# Side-chain substitutions in a nanobody against archaeal NusA

The target is the probable transcription termination protein NusA from Archaea.

Target sequence: MARVRLSMEDMALIASFDRITGASAVDVVRDDDGERIIFVVRAKQLGKAIGRGGANVKAAADAFGRTIDVVEMAETAEEFVKSALAPARVEDVKIIVHRDGNRVASVTVKTEDRGIAIGRDGRNVARARMLARRHFDLSNVVIA

Starting nanobody, numbered sequentially along the chain: EVQLVESGGGLVQAGGSLRLSCVASGIDFSTAALAWYRQPPGNERDWVATIIKDRLLYADSVKGRFTVSRDNAKNTLYLQMNSLEPEDTATYYCWDIRNIIWGQGTLVTVSS

Structure prediction before any mutation:
């Protein structure tokens, strides 16, 4: 998280999210087509970001006019990858370090959740890969 | 094609009042989510106030002194600033949350 650079627009988005939900985001990423905004919130603040019955994240979606994804920051790459693949139920994450220095997360999910982990057109695993590279310098996230 | 143009900044004595305007074009103003930010000299932009649908939100530092309002017929967002302090000196920006676009800013200088 220490190496993430935030633009003025990013900081304004984070501040607005904080005001709406009460949760502190440490990062924000906009999807390529502009239809989705991804907030990475501080550890232990996912529940606050979502709110009772989803009220907070719905209020944020209404305010931004966009679909809002929320991912919880974690202290370790393993826990972060697990968070980034939600709602898929992750059973295990192994960080494999190759000789060239590349670090890859190998993820085991519940069999029935493999489709959820990958997502429509691979969007969920692609999001996890991007965030894992951005925050933990992982070269890849592979669903085993 | 979305444009935000701020105006109304200037020099004012401490304790004085000033009203800033932000004229918007290219957006549906009646449903817009809009905010005021300010950038003190040599500092980062700080949030001041937001209007989203039915909600008005204010930074603690301006509560009771600043009021946001809008005139949908004129596509104009207002920031009424009362009881100004030297610490309120900044360039004030209007921001459209949904389109992620800033105005050019208007400078407010509050002299002691």
């Amino acid at each position: 998280m220490a190496r993430v650079r935030l633009s003025m627009e990013d900081m304004a988005l984070i501040a607005s999210f904080d005001r709406i939900t009460g949760a502190s985001a440490v990062d924000v990423v906009r999807d390529d087509d502009g239809e989705r905004i991804i907030f990475v919130v501080r550890a232990k603040q996912l529940g606050k970001a979502i709110g009772r019955g989803g009220a907070n994240v719905k209020a944020a979606a209404d305010a931004f006019g966009r679909t809002i994804d929320v991912v919880e920051m974690a202290e370790t790459a393993e826990e972060f990858v697990k968070s980034a693949l939600a709602p898929a139920r992750v059973e295990d994450v192994k960080i494999i370090v190759h000789r060239d220095g590349n670090r890859v997360a190998s993820v085991t999910v519940k069999t029935e959740d493999r489709g959820i982990a990958i997502g429509r057109d691979g969007r969920n695993v692609a999001r996890a890969r991007m965030l894992a590279r951005r925050h933990f310098d992982l070269s890849n996230v592979v669903i085993a | 094609e979305v444009q935000l143009v701020e105006s109304g900044g200037g020099l004012v004595q401490a304790g004085g009042s000033l009203r800033l305007s932000c004229v918007a074009s290219g957006i549906d103003f009646s449903t817009a989510a809009l905010a005021w930010y300010r950038q003190p000299p040599g500092n980062e932009r700080d949030w001041v106030a937001t209007i989203i649908k039915d909600r008005l939100l204010y930074a603690d530092s301006v509560k009771g002194r600043f009021t946001v309002s809008r005139d949908n017929a004129k596509n104009t967002l207002y920031l009424q600033m009362n009881s100004l302090e030297p610490e309120d000196t900044a360039t004030y920006y209007c921001w459209d949350i949904r389109n992620i676009i800033w105005g050019q800013g208007t400078l407010v200088t509050v002299s002691s």

Every structure and change in binding described here was computed, and none was measured.

## Candidate 1

The binder received tyrosine in place of Ile52 in CDR2 and tryptophan in place of Arg98 in CDR3. Ile52 had rested against the target's Ile20 and Ala63. Arg98 had touched target Phe64, hydrogen-bonded to the backbone of Asp62 and Ala63, and bonded through its own backbone to Arg66.

With both substitutions, the binder was predicted to underperform the running best, so the starting design stayed. No reliable pose emerged. Tryptophan may have been unable to reproduce arginine's hydrogen bonds, though either substitution could have been responsible.

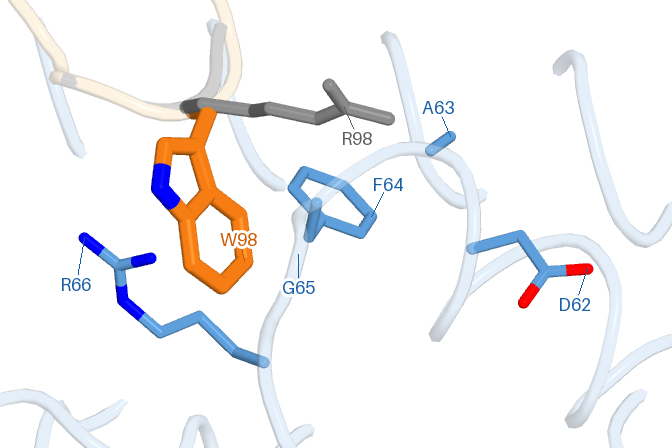
Tryptophan (orange) in place of Arg98 (gray), overlaid on the earlier design's pose, with target Asp62 through Arg66 (blue). Only one of the repeated predictions is pictured each time, with dashes for its possible hydrogen bonds; the text counts only contacts that most of the models share.

## Candidate 2

CDR2 took tryptophan in place of Ile52 and arginine in place of Lys53. The isoleucine had contacted target Ile20 and Ala63, while the lysine had only grazed Asp62.

When binding was computed, the variant bound more strongly than the running best and replaced it. Trp52 lay against target Ala59, Asp62 and Ala63 and hydrogen-bonded to Asp62, with which Arg53 formed a salt bridge. The small alanines probably left room for a broad ring, and the acidic aspartate suited both an indole NH and a positive charge. The share owed to each substitution was unknown.

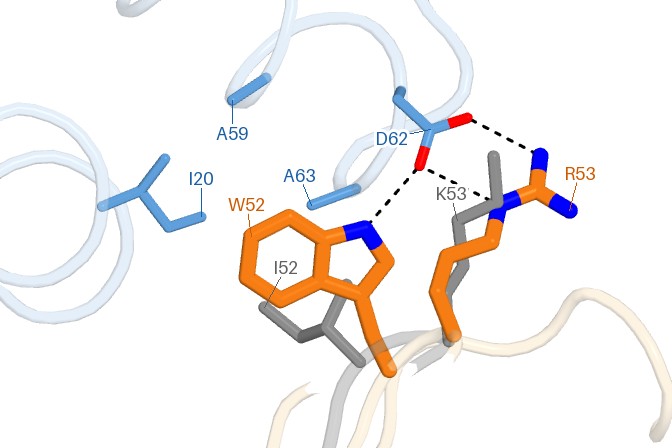
Tryptophan in place of Ile52 and arginine in place of Lys53, with target Ile20, Ala59, Asp62 and Ala63.

## Candidate 3

This candidate had methionine in place of Ala33 in CDR1 and tyrosine in place of Arg98. Ala33 had touched target Ala63. Arg98 had lain along target Phe64 and Gly65, with hydrogen bonds to Asp62 and Arg66.

For the modelled complex, the pair was a strongly affinity-reducing change. The binder could not be placed with confidence. Methionine may have crowded a close approach to the target helix, and tyrosine lacked arginine's charged, bond-donating tip.

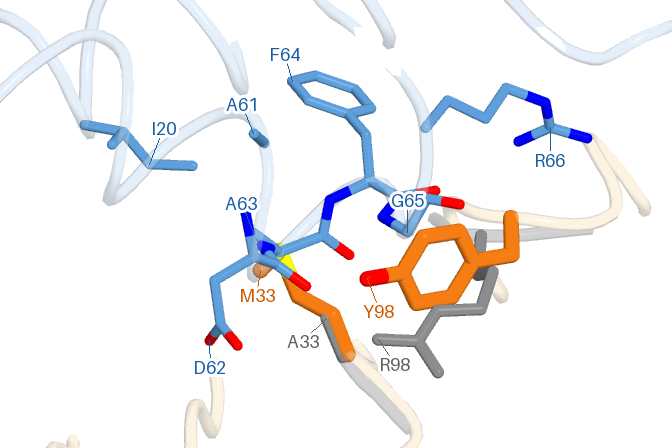
Tyrosine in place of Arg98 and methionine in place of Ala33, overlaid on the earlier pose, with target Ile20 and Ala61 through Arg66.

## Candidate 4

Valine went in place of Arg53, the salt-bridge partner of target Asp62. Tyrosine went in place of Trp95, a CDR3 residue that had covered target Glu9, Ala12 and Leu13.

Edited this way, the binder was expected to bind much less strongly than the running best. Its position on the target was uncertain. Valine could not form the salt bridge, and the smaller ring probably covered less of the helix.

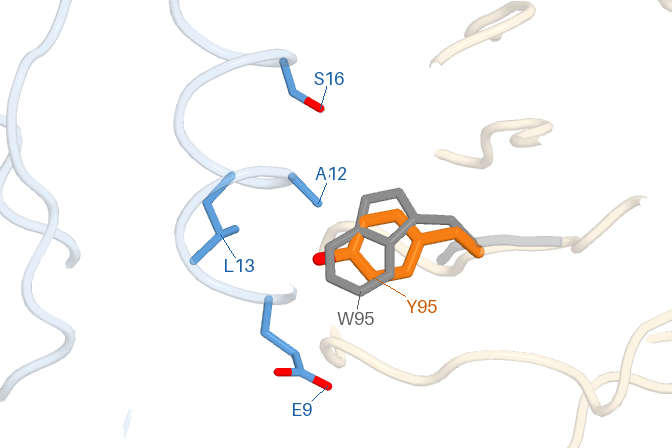
Tyrosine in place of Trp95, with target Glu9, Ala12, Leu13 and Ser16.

## Candidate 5

CDR3 received lysine in place of Arg98 and glycine in place of Asn99. Arg98 had engaged target Asp62, Phe64, Gly65 and Arg66, whereas Asn99 had only brushed Arg66.

This variant was predicted to bind less tightly than the running best, and it gave no dependable pose. Lysine kept the charge, so arginine's shape and hydrogen bonding may have mattered. Alternatively, glycine may have made the loop too flexible.

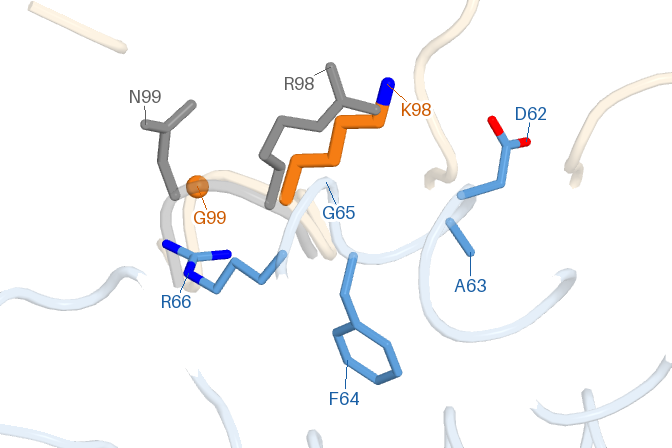
Lysine in place of Arg98 and glycine in place of Asn99, with target Asp62 through Arg66.

## Candidate 6

The binder carried leucine in place of both Ala33 and Ile97. Ala33 had met target Ala63, and Ile97, in CDR3, had leaned on target Phe64.

The substitutions left it a far weaker predicted binder than the running best. No trustworthy contacts were available to explain this. As with methionine earlier, extra bulk at binder position 33 was a possible cause.

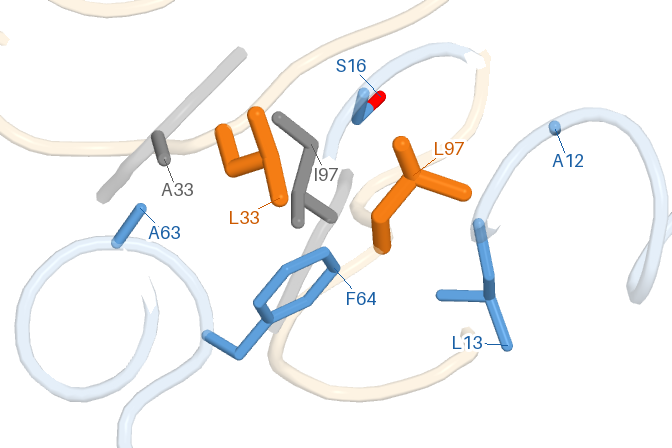
Leucine in place of Ile97 and Ala33, with target Ala12, Leu13, Ser16, Ala63 and Phe64.

## Candidate 7

Isoleucine returned in place of Trp52, alongside glutamate in place of Ile100 in CDR3. Trp52 had covered target Ala59, Asp62 and Ala63, and Ile100 had touched target Glu9, Leu13 and Arg30.

With these in place, the modelled binder underperformed the running best. Ile52 contacted target Ile20 and Ala63, with no bond to Asp62. Glu100 touched target Leu13 and formed salt bridges with Arg30 and Arg66, while the binder's Trp95 lost its contact with Leu13. The new charge pairs apparently did not repay the losses, perhaps because water competes well for surface charges.

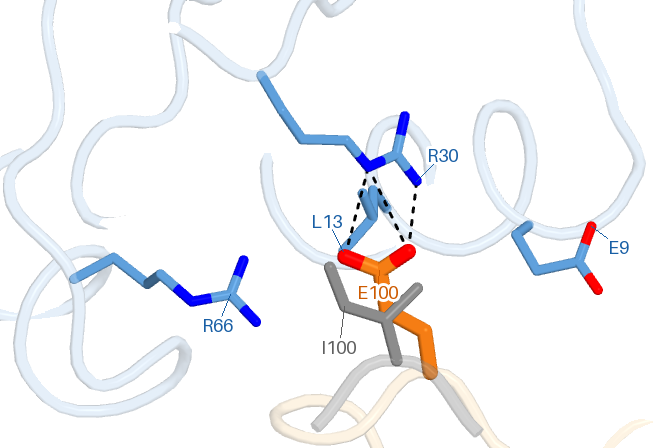
Glutamate in place of Ile100, with target Glu9, Leu13, Arg30 and Arg66.

## Candidate 8

Next came aspartate in place of Arg53, which had paired with target Asp62, and leucine in place of Ile100, which had contacted target Glu9, Leu13 and Arg30.

In the computed assessment, the variant bound far less strongly than the running best. Its pose remained unresolved. Aspartate would plausibly repel target Asp62, and leucine's different branching may also have fitted poorly.

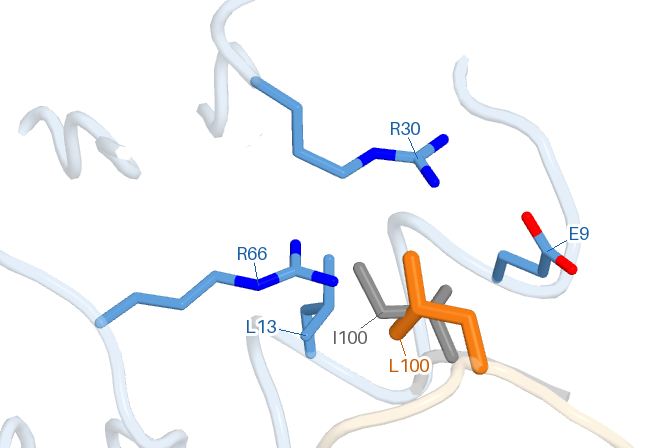
Leucine in place of Ile100, with target Glu9, Leu13, Arg30 and Arg66.

## Candidate 9

This candidate combined tyrosine in place of Arg98 with proline in place of Ile100. Arg98 had held the end of the target helix around Asp62 and Phe64, and Ile100 had sat against target Glu9, Leu13 and Arg30.

For the complex, this was predicted to be a sharply affinity-reducing change. No convincing arrangement was found. Besides the likely cost of losing arginine, proline restricts the backbone and may have distorted CDR3.

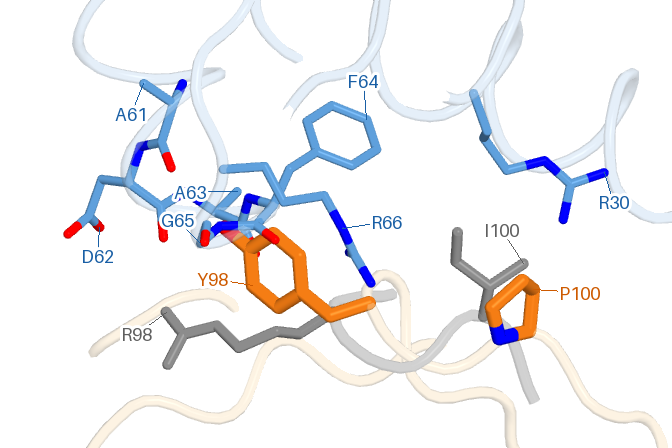
Tyrosine in place of Arg98 and proline in place of Ile100, overlaid on the earlier pose, with target Arg30 and Ala61 through Arg66.

## Candidate 10

CDR3 took leucine in place of Ile97, the neighbor of target Phe64, and arginine in place of Ile100, the neighbor of target Glu9, Leu13 and Arg30.

So edited, the binder was expected to bind much less strongly than the running best. Its contacts could not be established. One possible reason was that the new arginine brought positive charge near the target's Arg30 and Arg66.

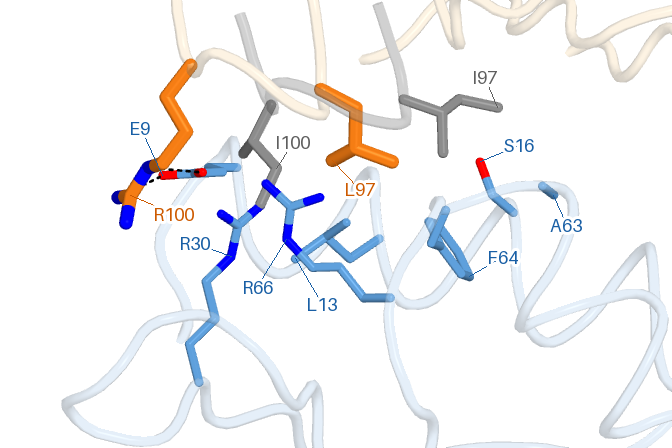
Leucine in place of Ile97 and arginine in place of Ile100, with target Glu9, Leu13, Arg30, Phe64 and Arg66.

## Candidate 11

The substitutions were leucine in place of Ala33 and tryptophan in place of Ile100. The alanine had touched target Ala63, and the isoleucine had touched target Glu9, Leu13 and Arg30.

The variant was modelled as binding far less tightly than the running best, without a settled pose. Both side chains had grown, so crowding at either site was a reasonable guess.

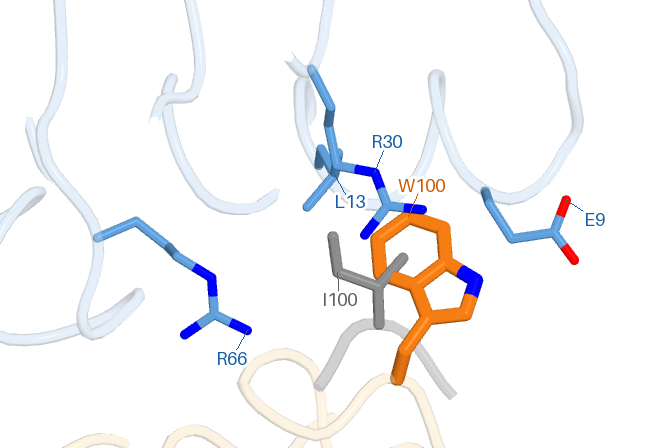
Tryptophan in place of Ile100, with target Glu9, Leu13, Arg30 and Arg66.

## Candidate 12

The binder received serine in place of Arg53 and lysine in place of Asn99. Arg53 had formed the salt bridge to target Asp62, while Asn99 had made only glancing contact with target Arg66.

The pair left it a much weaker predicted binder than the running best, with no reliable placement. Serine, like valine and aspartate before it, offered target Asp62 no positive partner, which suggested that the bridge mattered. Lysine may also have been repelled by target Arg66.

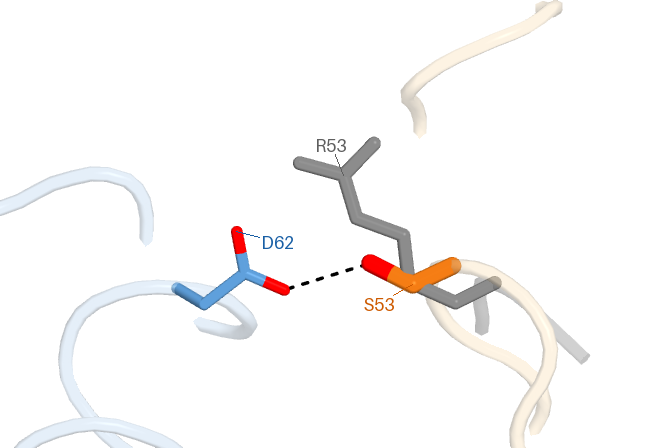
Serine in place of Arg53, with target Asp62.

## Candidate 13

This candidate had phenylalanine in place of Leu57 in CDR2 and leucine in place of Ile97. Leu57 had made no consistent contact in the running best, and Ile97 had touched target Phe64.

With both in place, the binder was predicted to outperform the running best, and both were carried forward. Phe57 lay against target Arg19, and Leu97 reached target Ser16 and Ala63 as well as Phe64. Elsewhere the binder lost Ala33's contact with Ala63, Trp52's hydrogen bond to Asp62 and Ile100's contact with Arg30.

An aromatic ring suits the flat surface of an arginine, and leucine may have better filled the space between the target helices. Leu97 had also appeared in candidates 6 and 10, so either its partners caused those losses or Phe57 supplied the gain here.

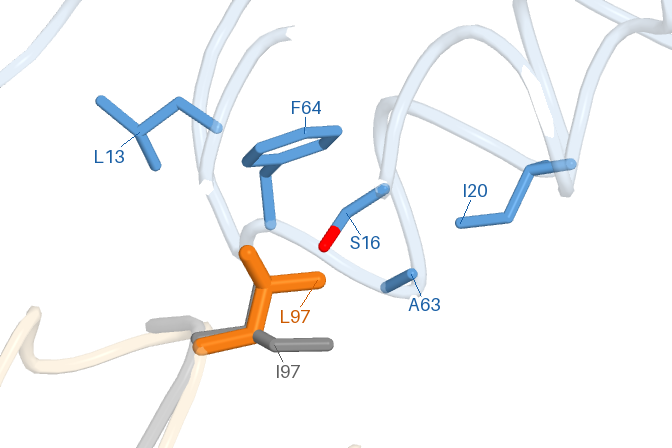
Leucine in place of Ile97, with target Leu13, Ser16, Ile20, Ala63 and Phe64.

## Candidate 14

Methionine went in place of Leu97, which had touched target Ser16, Ala63 and Phe64. Alanine went in place of Arg98, which had contacted target Phe64 and Gly65 and bonded to Asp62 and Arg66.

In the computed complex, this was a strongly affinity-reducing change, and the binding geometry was unclear. Alanine has no side-chain hydrogen-bond donor, a likely cost, although the more flexible methionine may have contributed.

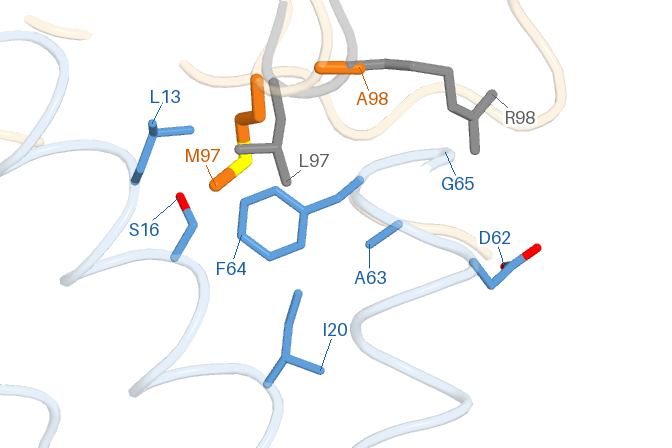
Alanine in place of Arg98 and methionine in place of Leu97, overlaid on the earlier pose, with target Leu13, Ser16 and Asp62 through Gly65.

## Candidate 15

The binder took lysine in place of Thr31 in CDR1 and valine in place of Ile100. Thr31 had lacked any lasting target contact, and Ile100 had rested on target Glu9 and Leu13.

With these substitutions it was expected to bind more strongly, and it became the running best. Lys31 also found no steady partner, while Val100 kept isoleucine's contacts. Trp52 regained its hydrogen bond to target Asp62, and Leu97 now reached target Leu13. The smaller valine may have let the binder settle closer, though an indirect effect of lysine could not be excluded.

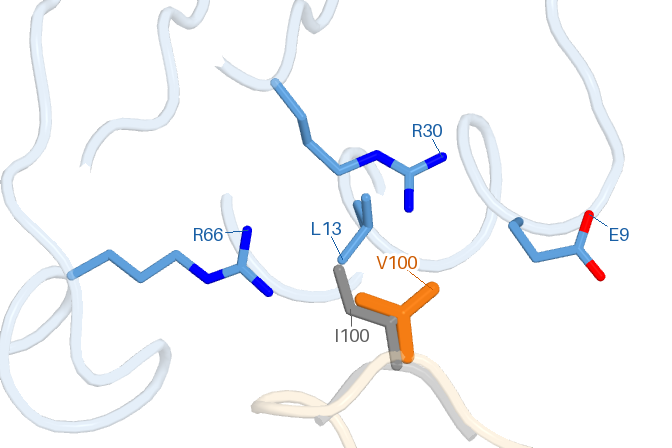
Valine in place of Ile100, with target Glu9, Leu13, Arg30 and Arg66.

## Candidate 16

This candidate carried phenylalanine in place of Trp52 and leucine in place of Val100. Trp52 had spanned target Ile20, Ala59, Asp62 and Ala63, hydrogen-bonding to Asp62. Val100 had touched target Glu9 and Leu13.

Assessed in the model, the variant bound far less strongly than the running best. Phe52 kept the packing but not the hydrogen bond, and Leu100 contacted target Arg66 instead of Glu9 and Leu13. The binder's Leu97 lost target Leu13 and Ala63, and Arg98 lost its bond to Ala63's backbone.

There were gains too: Ala33 met target Ala63, Arg55 bonded to the backbone of target Ile20, and Arg98 formed a salt bridge with target Asp62. These apparently could not offset the disturbed CDR3 packing and the missing bonds.

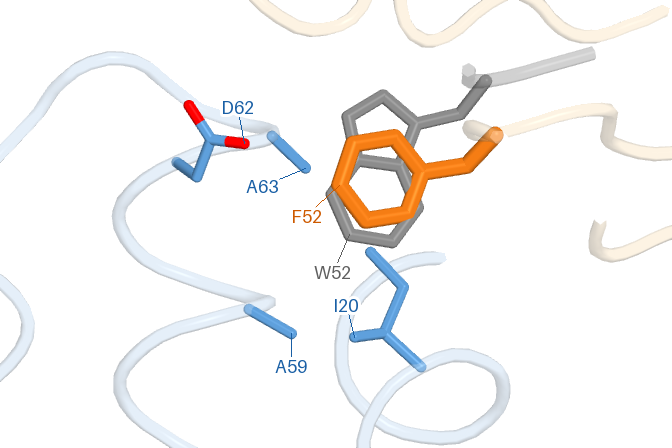
Phenylalanine in place of Trp52, with target Ile20, Ala59, Asp62 and Ala63.

## Candidate 17

The substitutions were methionine in place of Arg55 in CDR2 and threonine in place of Arg98. Arg55 had scarcely reached target Arg19 and Ile20. Arg98 had bonded to target Asp62, Ala63 and Arg66 and lain against Phe64 and Gly65.

The variant was predicted to bind far less tightly than the running best and yielded no credible pose. Threonine was probably too short to reach the target's backbone as arginine had, though the effect of methionine was not separated.

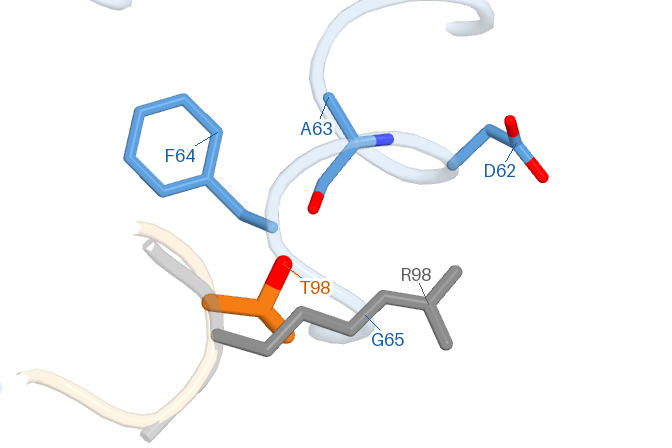
Threonine in place of Arg98, overlaid on the earlier pose, with target Asp62 through Gly65.

## Candidate 18

The binder received tyrosine in place of Trp52 and tryptophan in place of Val100. Trp52 had covered target Ile20, Ala59 and Ala63 and bonded to Asp62, while Val100 had met target Glu9 and Leu13.

These left it a far weaker predicted binder than the running best. Tyr52 hydrogen-bonded to target Asp62 and the backbone of Ala59 and touched Ala63, but no longer Ile20. Trp100 spread over target Leu13, Arg30, Ile37 and Arg66. The binder's Ala33 gained contact with target Ala63, and its Tyr37 bonded to the backbone of target Ala12.

However, Leu97 again lost target Leu13 and Ala63, and Arg98 lost target Gly65. As in candidate 16, a larger residue at binder position 100 may have displaced CDR3, at a cost that added hydrogen bonds could not cover.

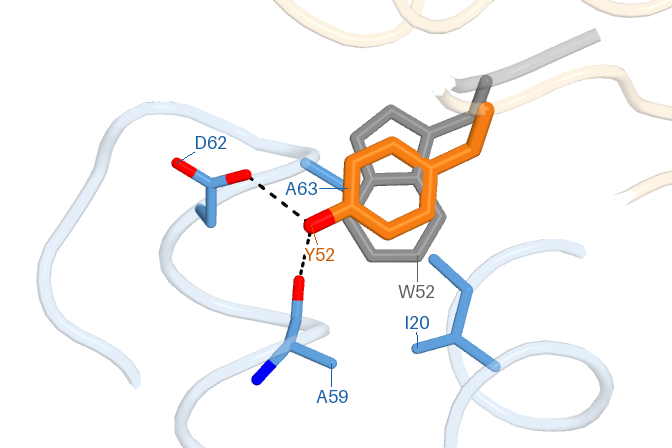
Tyrosine in place of Trp52, with target Ile20, Ala59, Asp62 and Ala63.

## The resulting design

Candidate 15 was the best overall and was predicted to bind far more strongly than the starting nanobody, with a confidently modelled interface. It differed from the start by Lys31, Trp52, Arg53, Phe57, Leu97 and Val100.

Its sequence: EVQLVESGGGLVQAGGSLRLSCVASGIDFSKAALAWYRQPPGNERDWVATIWRDRLFYADSVKGRFTVSRDNAKNTLYLQMNSLEPEDTATYYCWDLRNVIWGQGTLVTVSS

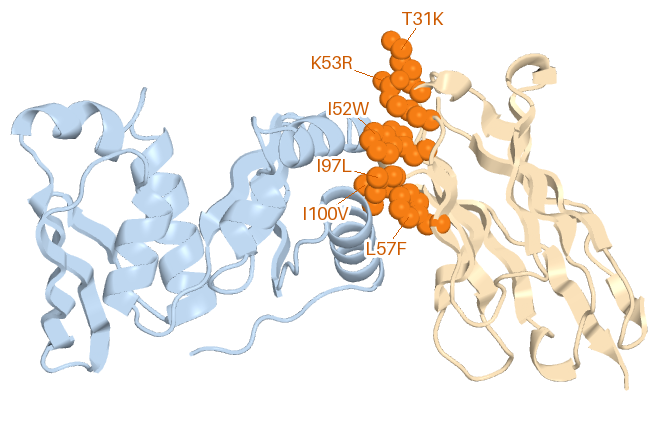
The whole final complex, with the target pale blue, the binder pale orange and the side chains that differ from the start as orange spheres.

## What this target wants from a binder

Because substitutions always came in pairs, preferences at single positions remained inferences. In CDR2, the predictions favored a broad tryptophan at position 52 over target Ile20, Ala59, Asp62 and Ala63, arginine at 53 to pair with Asp62, and an aromatic ring at 57 against Arg19.

In CDR3, they favored leucine at 97 against target Leu13, Ser16, Ala63 and Phe64, arginine at 98 to bond with the backbone at the helix end, and a compact, beta-branched valine at 100. The binder's Trp95 and framework Tyr37, Arg45, Trp47 and Trp102 completed the interface along target Met8, Glu9, Ala12 and Arg19.

The predictions disfavored designs that replaced the binder's Trp52, Arg53, Trp95 or Arg98, enlarged Ala33, or put leucine, tryptophan, proline or a charged residue at position 100. They favored preserving the close fit of CDR3 over adding salt bridges or hydrogen bonds at its expense.